Mutating an antibody Fv against a VOC domain-containing protein

The target was a VOC domain-containing protein from the Terrabacteria group: MSVMTVPAINSVAWFEFGTNQPEKVKEFYGELFDWKYVLNTNTPGVTYHSVMTPGAQQPAGGVWDSEGGFPDYAVFYVVVQDVAATVARAERLGAEVLMAPVSDSAGFTFARLRDTAGNHFGVFSAPAR

The starting antibody Fv was: VH: EVQLVQSGAEVKKPGESLKISCKGSGYTFTDFALGWVRQMPGKGLEWMGLIFPRKSKTEYSPSFQGQVTISADKSITTAYLQWSSLKASDTAMYYCARAQPSDDDDGPSWGQGTLVTVSS VL: DIVMTQTPLSSPVTLGQPASISCRSSQSPGSMFSPVLRSWLQQRPGQPPRLLIYEISSRASGVPDRFSGSGAGTDFTLKISRVEAEDVGVYYCMQTTHRSSTFGGGTKVEIK

The predicted pose of the binder on its target:
Amino acid sequence: MSVMTVPAINSVAWFEFGTNQPEKVKEFYGELFDWKYVLNTNTPGVTYHSVMTPGAQQPAGGVWDSEGGFPDYAVFYVVVQDVAATVARAERLGAEVLMAPVSDSAGFTFARLRDTAGNHFGVFSAPAR
Amino acid sequence: EVQLVQSGAEVKKPGESLKISCKGSGYTFTDFALGWVRQMPGKGLEWMGLIFPRKSKTEYSPSFQGQVTISADKSITTAYLQWSSLKASDTAMYYCARAQPSDDDDGPSWGQGTLVTVSS
Amino acid sequence: DIVMTQTPLSSPVTLGQPASISCRSSQSPGSMFSPVLRSWLQQRPGQPPRLLIYEISSRASGVPDRFSGSGAGTDFTLKISRVEAEDVGVYYCMQTTHRSSTFGGGTKVEIK
């Protein structure tokens, strides 16, 4: 996620595929929607492509090659002010935590949850300015 | 049908080398990580590590880093667990397993086990 | 290191009665690419483990509906609504990232 433009708090701000067949996923959505892909080189040992949707000046989502170490998923992410606080509140509302809050070296913090109906989604916060 | 078929039981002496195998079939071998699990006699399950066969990338549990070698030959869809010098404490049942469950109706994701007995 | 604390260690149960097994994982930071799956395995005497429940509450193919899973936070639970003779064995909770797994210590279920 670029720090140049940050969407409104509590809005959907990213999507992500996790897949053991990233070439098939990229081909399908590229042909169907004319999506383009840019290899992300920021995380050693991880193969991740950012997704450029038509007309966008910034990536809208990503494709993670799980290499078969994790079940396939397609999720949206909501940008929030405080991931840890949001996760705690989500748990009180009945959500399950699939990935506890974690920060990367750029200061982005992420978590993944299952809502009360069983749907997998994510939240993240941008680095402090 | 997904199958993981392991090599047969082994009786060894301390200091000997050993390589046991796990052959996967019924799925695309390079699309799934394969893990190894130890079960010492009368004890629970211990995660040893895994391999991602597409690029032959391995990850080891800290307790097993440097103690064993995990490898794979994707041309014959087979993963391996290997010791350069066995110890009596290596006596255990060893299982291979697909690292992640599937919600496909494919049957079991675990091998049948390979009993390794190391005694002087 | 992730620690999985499983209780009870032994669950003698009267045939037809329920059993409940609990597991607590130590909290460990994940990574963006290391989400956590929580599963339950069954190991019948003399057999390899098999998957019962994955993703906290989803039953694997062929698993009877008397088995159910639930969870909140770092805690998750396996329930057997009516224990049958074939349910004898050791049950393990399991927490998996795409790079590693951790097992609970096991719960022996037996008919008393």

All structures and outcomes described here were computed by a model, and none was measured. Residues are numbered sequentially along each chain, not by an antibody scheme.

The site centred on the target's Trp64 to Pro71 stretch. Heavy-chain CDR2 formed salt bridges with target Asp65 and Glu67, while heavy-chain CDR1 met target Asn20 and Gly68. Light-chain CDR1 covered a hydrophobic target surface including Tyr48, Trp64 and Phe70, and light-chain CDR2 reached target Arg114. Each variant was made from, and compared with, the best design so far, called the working design.

The first variant put tyrosine in place of heavy-chain Asp31 and arginine in place of heavy-chain Lys57. It was predicted to bind more tightly and became the working design. Tyr31 kept the backbone hydrogen bond to target Asn20, lay against Asn20 and Gln21, and hydrogen-bonded to the latter. Arg57 preserved the salt bridge with target Glu67 but lost a hydrogen bond to the target's Gly45 backbone. Nearby, heavy-chain Lys55 gained a salt bridge with target Asp65. Either mutation could have supplied the benefit.

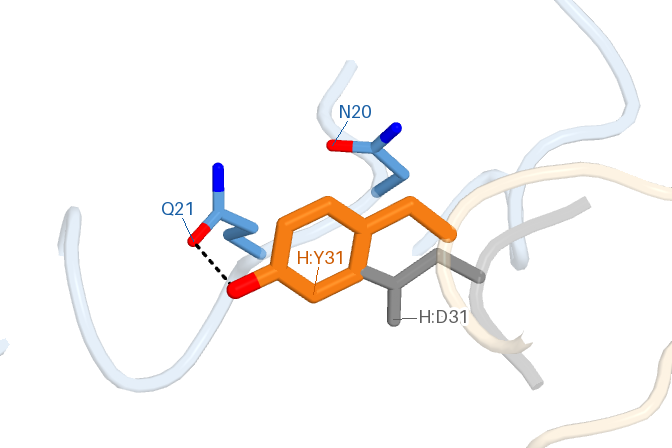
Tyrosine (orange) in place of heavy-chain Asp31 (gray), with target Asn20 and Gln21 (blue). Throughout, dashed lines are the polar contacts of just the one model drawn; only those that persist from model to model count as bonds in the text.

With aspartate in place of light-chain Glu55 and glutamine in place of light-chain Thr97, the modelled interaction stayed about the same. The shorter acid still paired with target Arg114, and glutamine, like threonine, only grazed target Gly69. Neither mutation was kept.

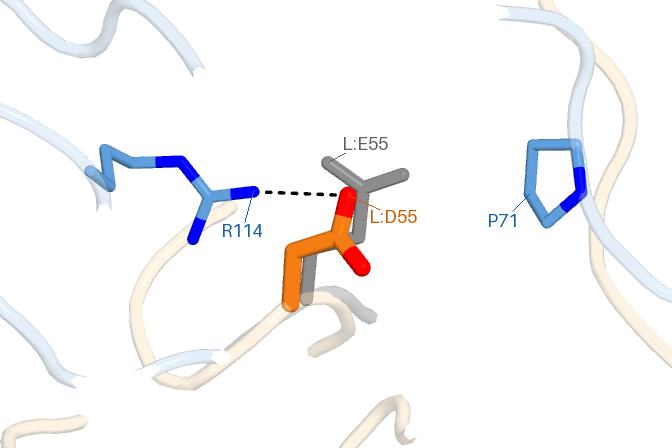
Aspartate in place of light-chain Glu55, with target Pro71 and Arg114.

Leucine in place of heavy-chain Arg54 made the antibody far less likely to bind, by the model, and was discarded. Arginine had formed a salt bridge with target Asp65, which a nonpolar side chain cannot do. That loss probably contributed, but the variant could not be placed reliably on the target, so its contacts were unknown.

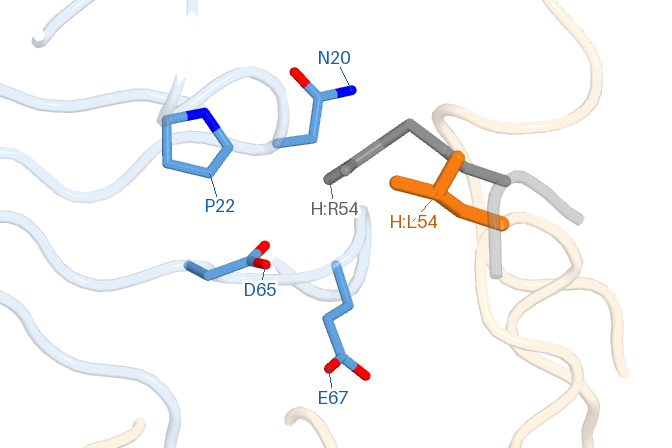
Leucine in place of heavy-chain Arg54, with target Asn20, Pro22, Asp65 and Glu67.

Lysine in place of light-chain Ser57 left predicted binding essentially unchanged. Serine had only brushed target Glu96 and Arg114, and lysine found no lasting partner despite the nearby acid. The working design retained serine.

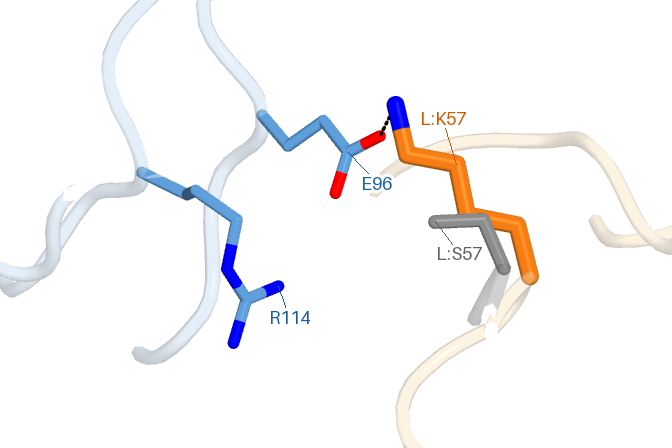
Lysine in place of light-chain Ser57, with target Glu96 and Arg114.

Next came glycine in place of heavy-chain Pro101, and the modelled interaction got stronger. Both residues made only marginal contact with target Pro71, but heavy-chain Ala99 now rested against target Gly69. Proline restricts the backbone, so glycine may have freed CDR3 to settle closer. The mutation was carried forward.

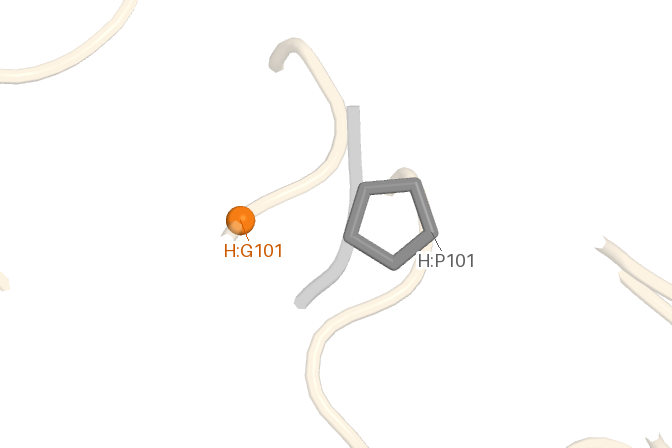
Glycine in place of heavy-chain Pro101.

A variant with leucine in place of heavy-chain Ala33 and phenylalanine in place of light-chain Pro35 was predicted to bind far more weakly. Leu33 touched target Gly68 and Gly69 but lacked alanine's backbone-to-backbone hydrogen bond with Gly68. Phe35 reached target Trp64, Tyr73 and Met99 while leaving Leu98, and the backbone hydrogen bond between light-chain Val36 and target Leu98 also disappeared. Added bulk plausibly held the backbones apart, although the blame could not be divided. Both mutations were dropped.

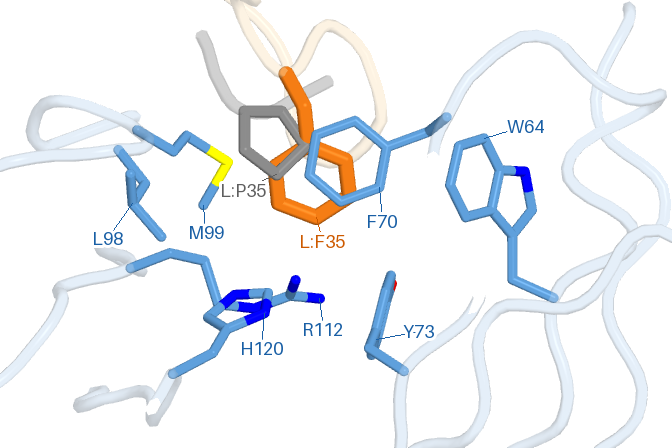
Phenylalanine in place of light-chain Pro35, with target Trp64, Phe70, Tyr73, Leu98, Met99, Arg112 and His120.

Lysine in place of heavy-chain Arg54, together with glutamate in place of light-chain His98, weakened the modelled interaction and was not adopted. Lysine still paired with target Asp65, and glutamate still lay against target Trp64 and Gly69. Heavy-chain Ala99 lost its contact with target Gly69, but light-chain CDR1 gained others, so the contacts offered no clear explanation.

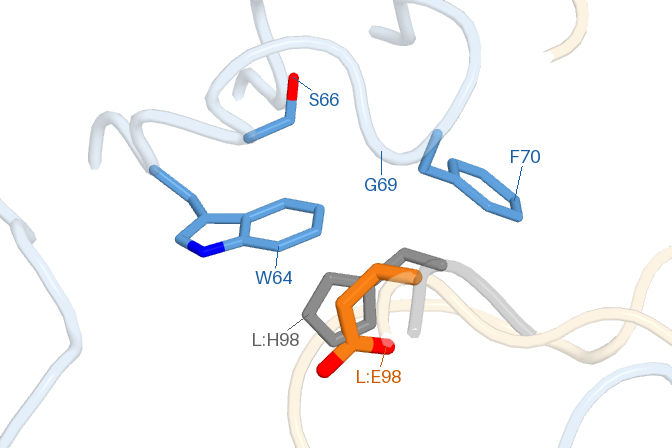
Glutamate in place of light-chain His98, with target Trp64, Ser66, Gly69 and Phe70.

With lysine in place of heavy-chain Arg57 and tryptophan in place of light-chain Gly30, the model judged binding less likely. Tryptophan leaned on target Val102, which glycine had scarcely reached, and lysine kept the salt bridge to target Glu67. However, heavy-chain Lys55 lost a hydrogen bond to target Thr47, possibly reflecting a disturbed CDR2. The working design stood.

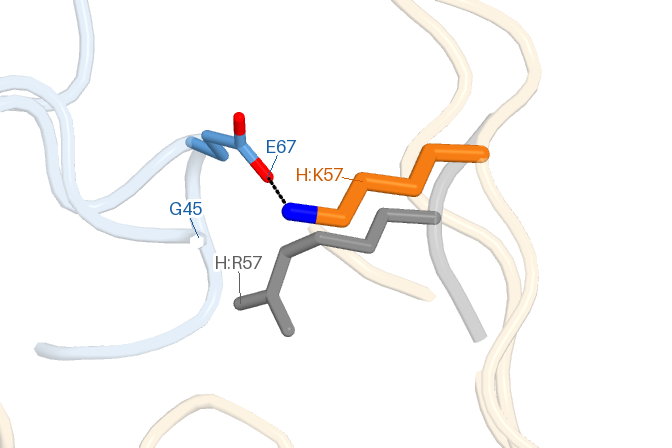
Lysine in place of heavy-chain Arg57, with target Gly45 and Glu67.

Leucine in place of heavy-chain Tyr31 was then paired with lysine in place of light-chain Gly30. Predicted binding tightened, and both joined the working design. Leucine gave up the hydrogen bond to target Gln21 but fitted against Asn20 and Gln21, keeping the backbone bond to Asn20. Lys30 had no stable target contact. Further along its loop, light-chain Phe33 gained backbone hydrogen bonds to target Tyr73 and Arg112, and light-chain Ser34 met target Trp64. The benefit may have been partly indirect, and neither mutation could be credited alone.

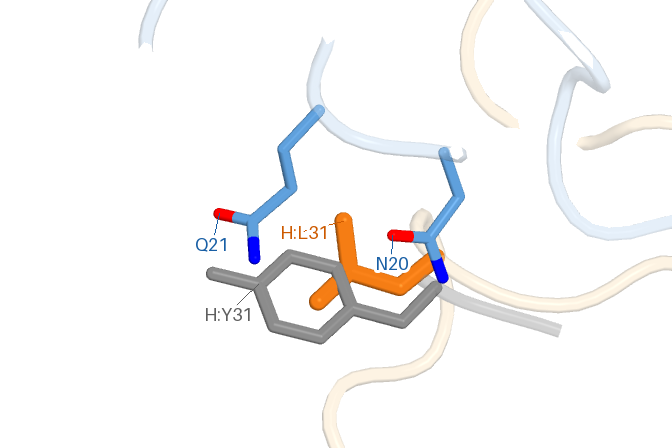
Leucine in place of heavy-chain Tyr31, with target Asn20 and Gln21.

Glycine in place of heavy-chain Arg54 and tyrosine in place of light-chain Phe33 gave a variant predicted to bind more weakly. Glycine removed that position's salt bridge to target Asp65, and the antibody shifted on the target. Tyr33 remained against target Val46 and Tyr48 but lost Trp64 and the backbone bonds to Tyr73 and Arg112. The pair was set aside.

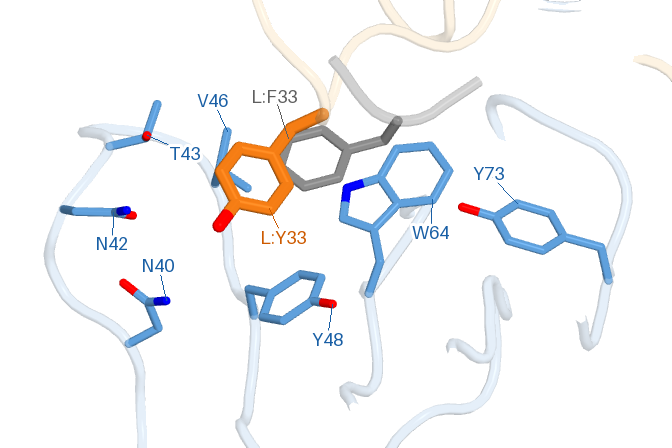
Tyrosine in place of light-chain Phe33, with target Asn40, Asn42, Thr43, Val46, Tyr48, Trp64 and Tyr73.

Tyrosine in place of light-chain Phe33 appeared again, now with leucine in place of heavy-chain Phe32. This variant was about as likely to bind as the working design, by the model, and was not kept. Leu32 made fuller contact with target Gly68, while Tyr33 reproduced the contacts of Phe33. The extra hydroxyl thus seemed tolerable, pointing to the loss of heavy-chain Arg54 as the likelier problem in the previous variant.

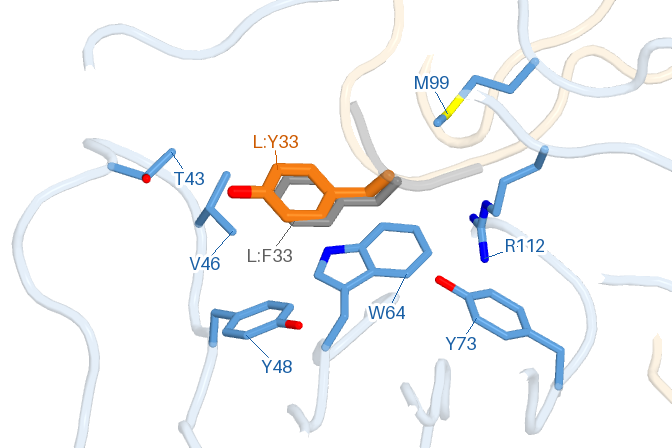
Tyrosine in place of light-chain Phe33, with target Thr43, Val46, Tyr48, Trp64, Tyr73, Met99 and Arg112.

Tyrosine in place of heavy-chain Phe32 made no appreciable difference to the modelled interaction. Either ring only skimmed target Asn20, Glu67 and Gly68, and the hydroxyl added no bond to the target. Phenylalanine stayed.

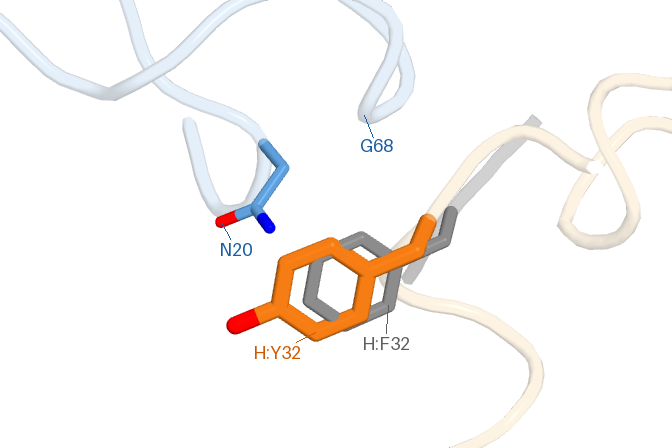
Tyrosine in place of heavy-chain Phe32, with target Asn20 and Gly68.

With arginine in place of heavy-chain Gln100, predicted binding held roughly level. Glutamine had rested on target Pro71, whereas arginine made only glancing contact with Phe70 and Pro71, suggesting that little depended on this side chain. The mutation was not carried forward.

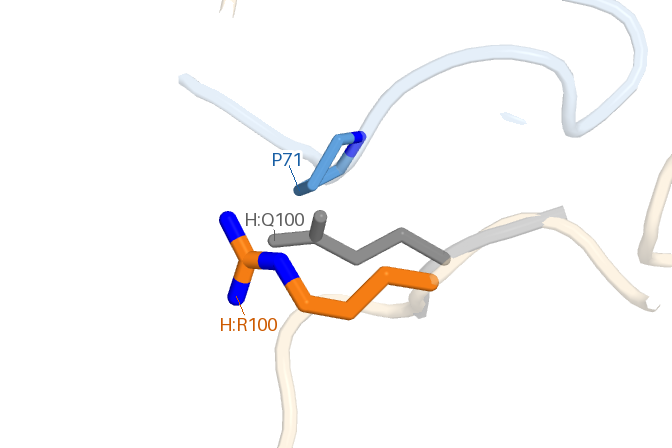
Arginine in place of heavy-chain Gln100, with target Pro71.

Aspartate in place of heavy-chain Leu31 and lysine in place of heavy-chain Arg57 restored two starting residues, and the modelled interaction got weaker. Asp31 kept its backbone bond to target Asn20 but nestled only against Gln21. Lys57 still paired with target Glu67 and regained the bond to Gly45, yet heavy-chain Lys55 lost its links to target Thr47 and Asp65. The Thr47 bond had also vanished in the earlier Lys57 variant, so arginine may have helped position its neighbour. The working design was unchanged.

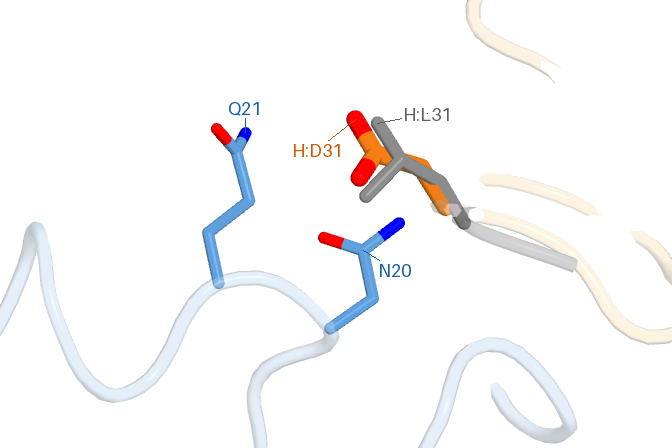
Aspartate in place of heavy-chain Leu31, with target Asn20 and Gln21.

A variant with asparagine in place of heavy-chain Leu31 and glycine in place of light-chain Ser34 was less likely to bind, by the model. Asn31 retained the backbone bond to target Asn20 without leucine's close fit against Asn20 and Gln21. Gly34 gave up most of serine's contact with target Trp64 and Phe70, and light-chain Phe33 lost its backbone bonds to target Tyr73 and Arg112. Either mutation could have been responsible, and neither was kept.

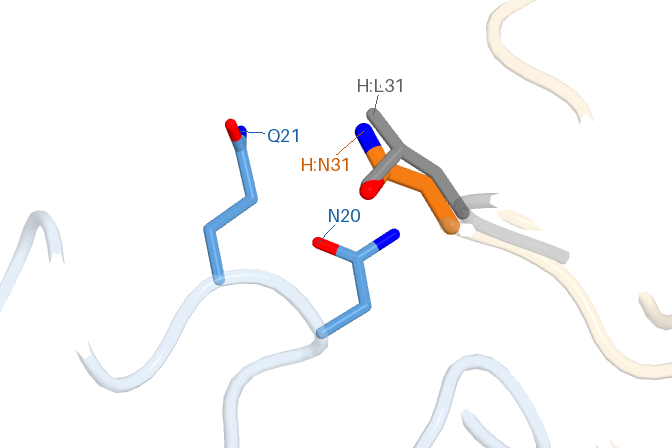
Asparagine in place of heavy-chain Leu31, with target Asn20 and Gln21.

The best design overall carried heavy-chain Leu31, Arg57 and Gly101 and light-chain Lys30. It was predicted to bind far more tightly than the start, with a confidently modelled interface.

Its sequence was: VH: EVQLVQSGAEVKKPGESLKISCKGSGYTFTLFALGWVRQMPGKGLEWMGLIFPRKSRTEYSPSFQGQVTISADKSITTAYLQWSSLKASDTAMYYCARAQGSDDDDGPSWGQGTLVTVSS VL: DIVMTQTPLSSPVTLGQPASISCRSSQSPKSMFSPVLRSWLQQRPGQPPRLLIYEISSRASGVPDRFSGSGAGTDFTLKISRVEAEDVGVYYCMQTTHRSSTFGGGTKVEIK

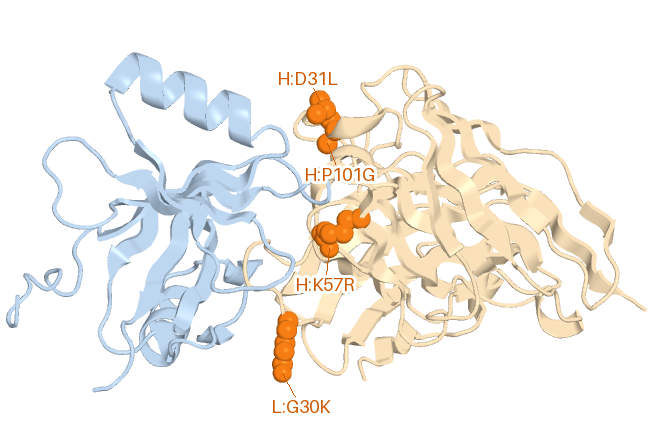
The final complex, with the target in pale blue, the antibody in pale orange and the side chains that differ from the start as orange spheres.

Against this target, the predictions favored positive side chains at heavy-chain 54, 55 and 57, facing target Asp65 and Glu67. Arginine appeared preferable at 54 and 57, though its comparisons with lysine all came from paired mutations. With the same caveat, leucine or tyrosine at heavy-chain 31 seemed to suit target Asn20 and Gln21 better than aspartate or asparagine. Glycine at heavy-chain 101 was the only gain traced to a single mutation.

On the light chain, the favored design had an aromatic ring at 33 against target Val46, Tyr48 and Trp64, compact Ser34 and Pro35 beside target Phe70, His98 against target Trp64 and Gly69, and an acid at 55, where either length served, opposite target Arg114. The predictions argued against removing the charge at heavy-chain 54, and against jointly enlarging heavy-chain 33 and light-chain 35, which came with the loss of backbone hydrogen bonds to target Gly68 and Leu98.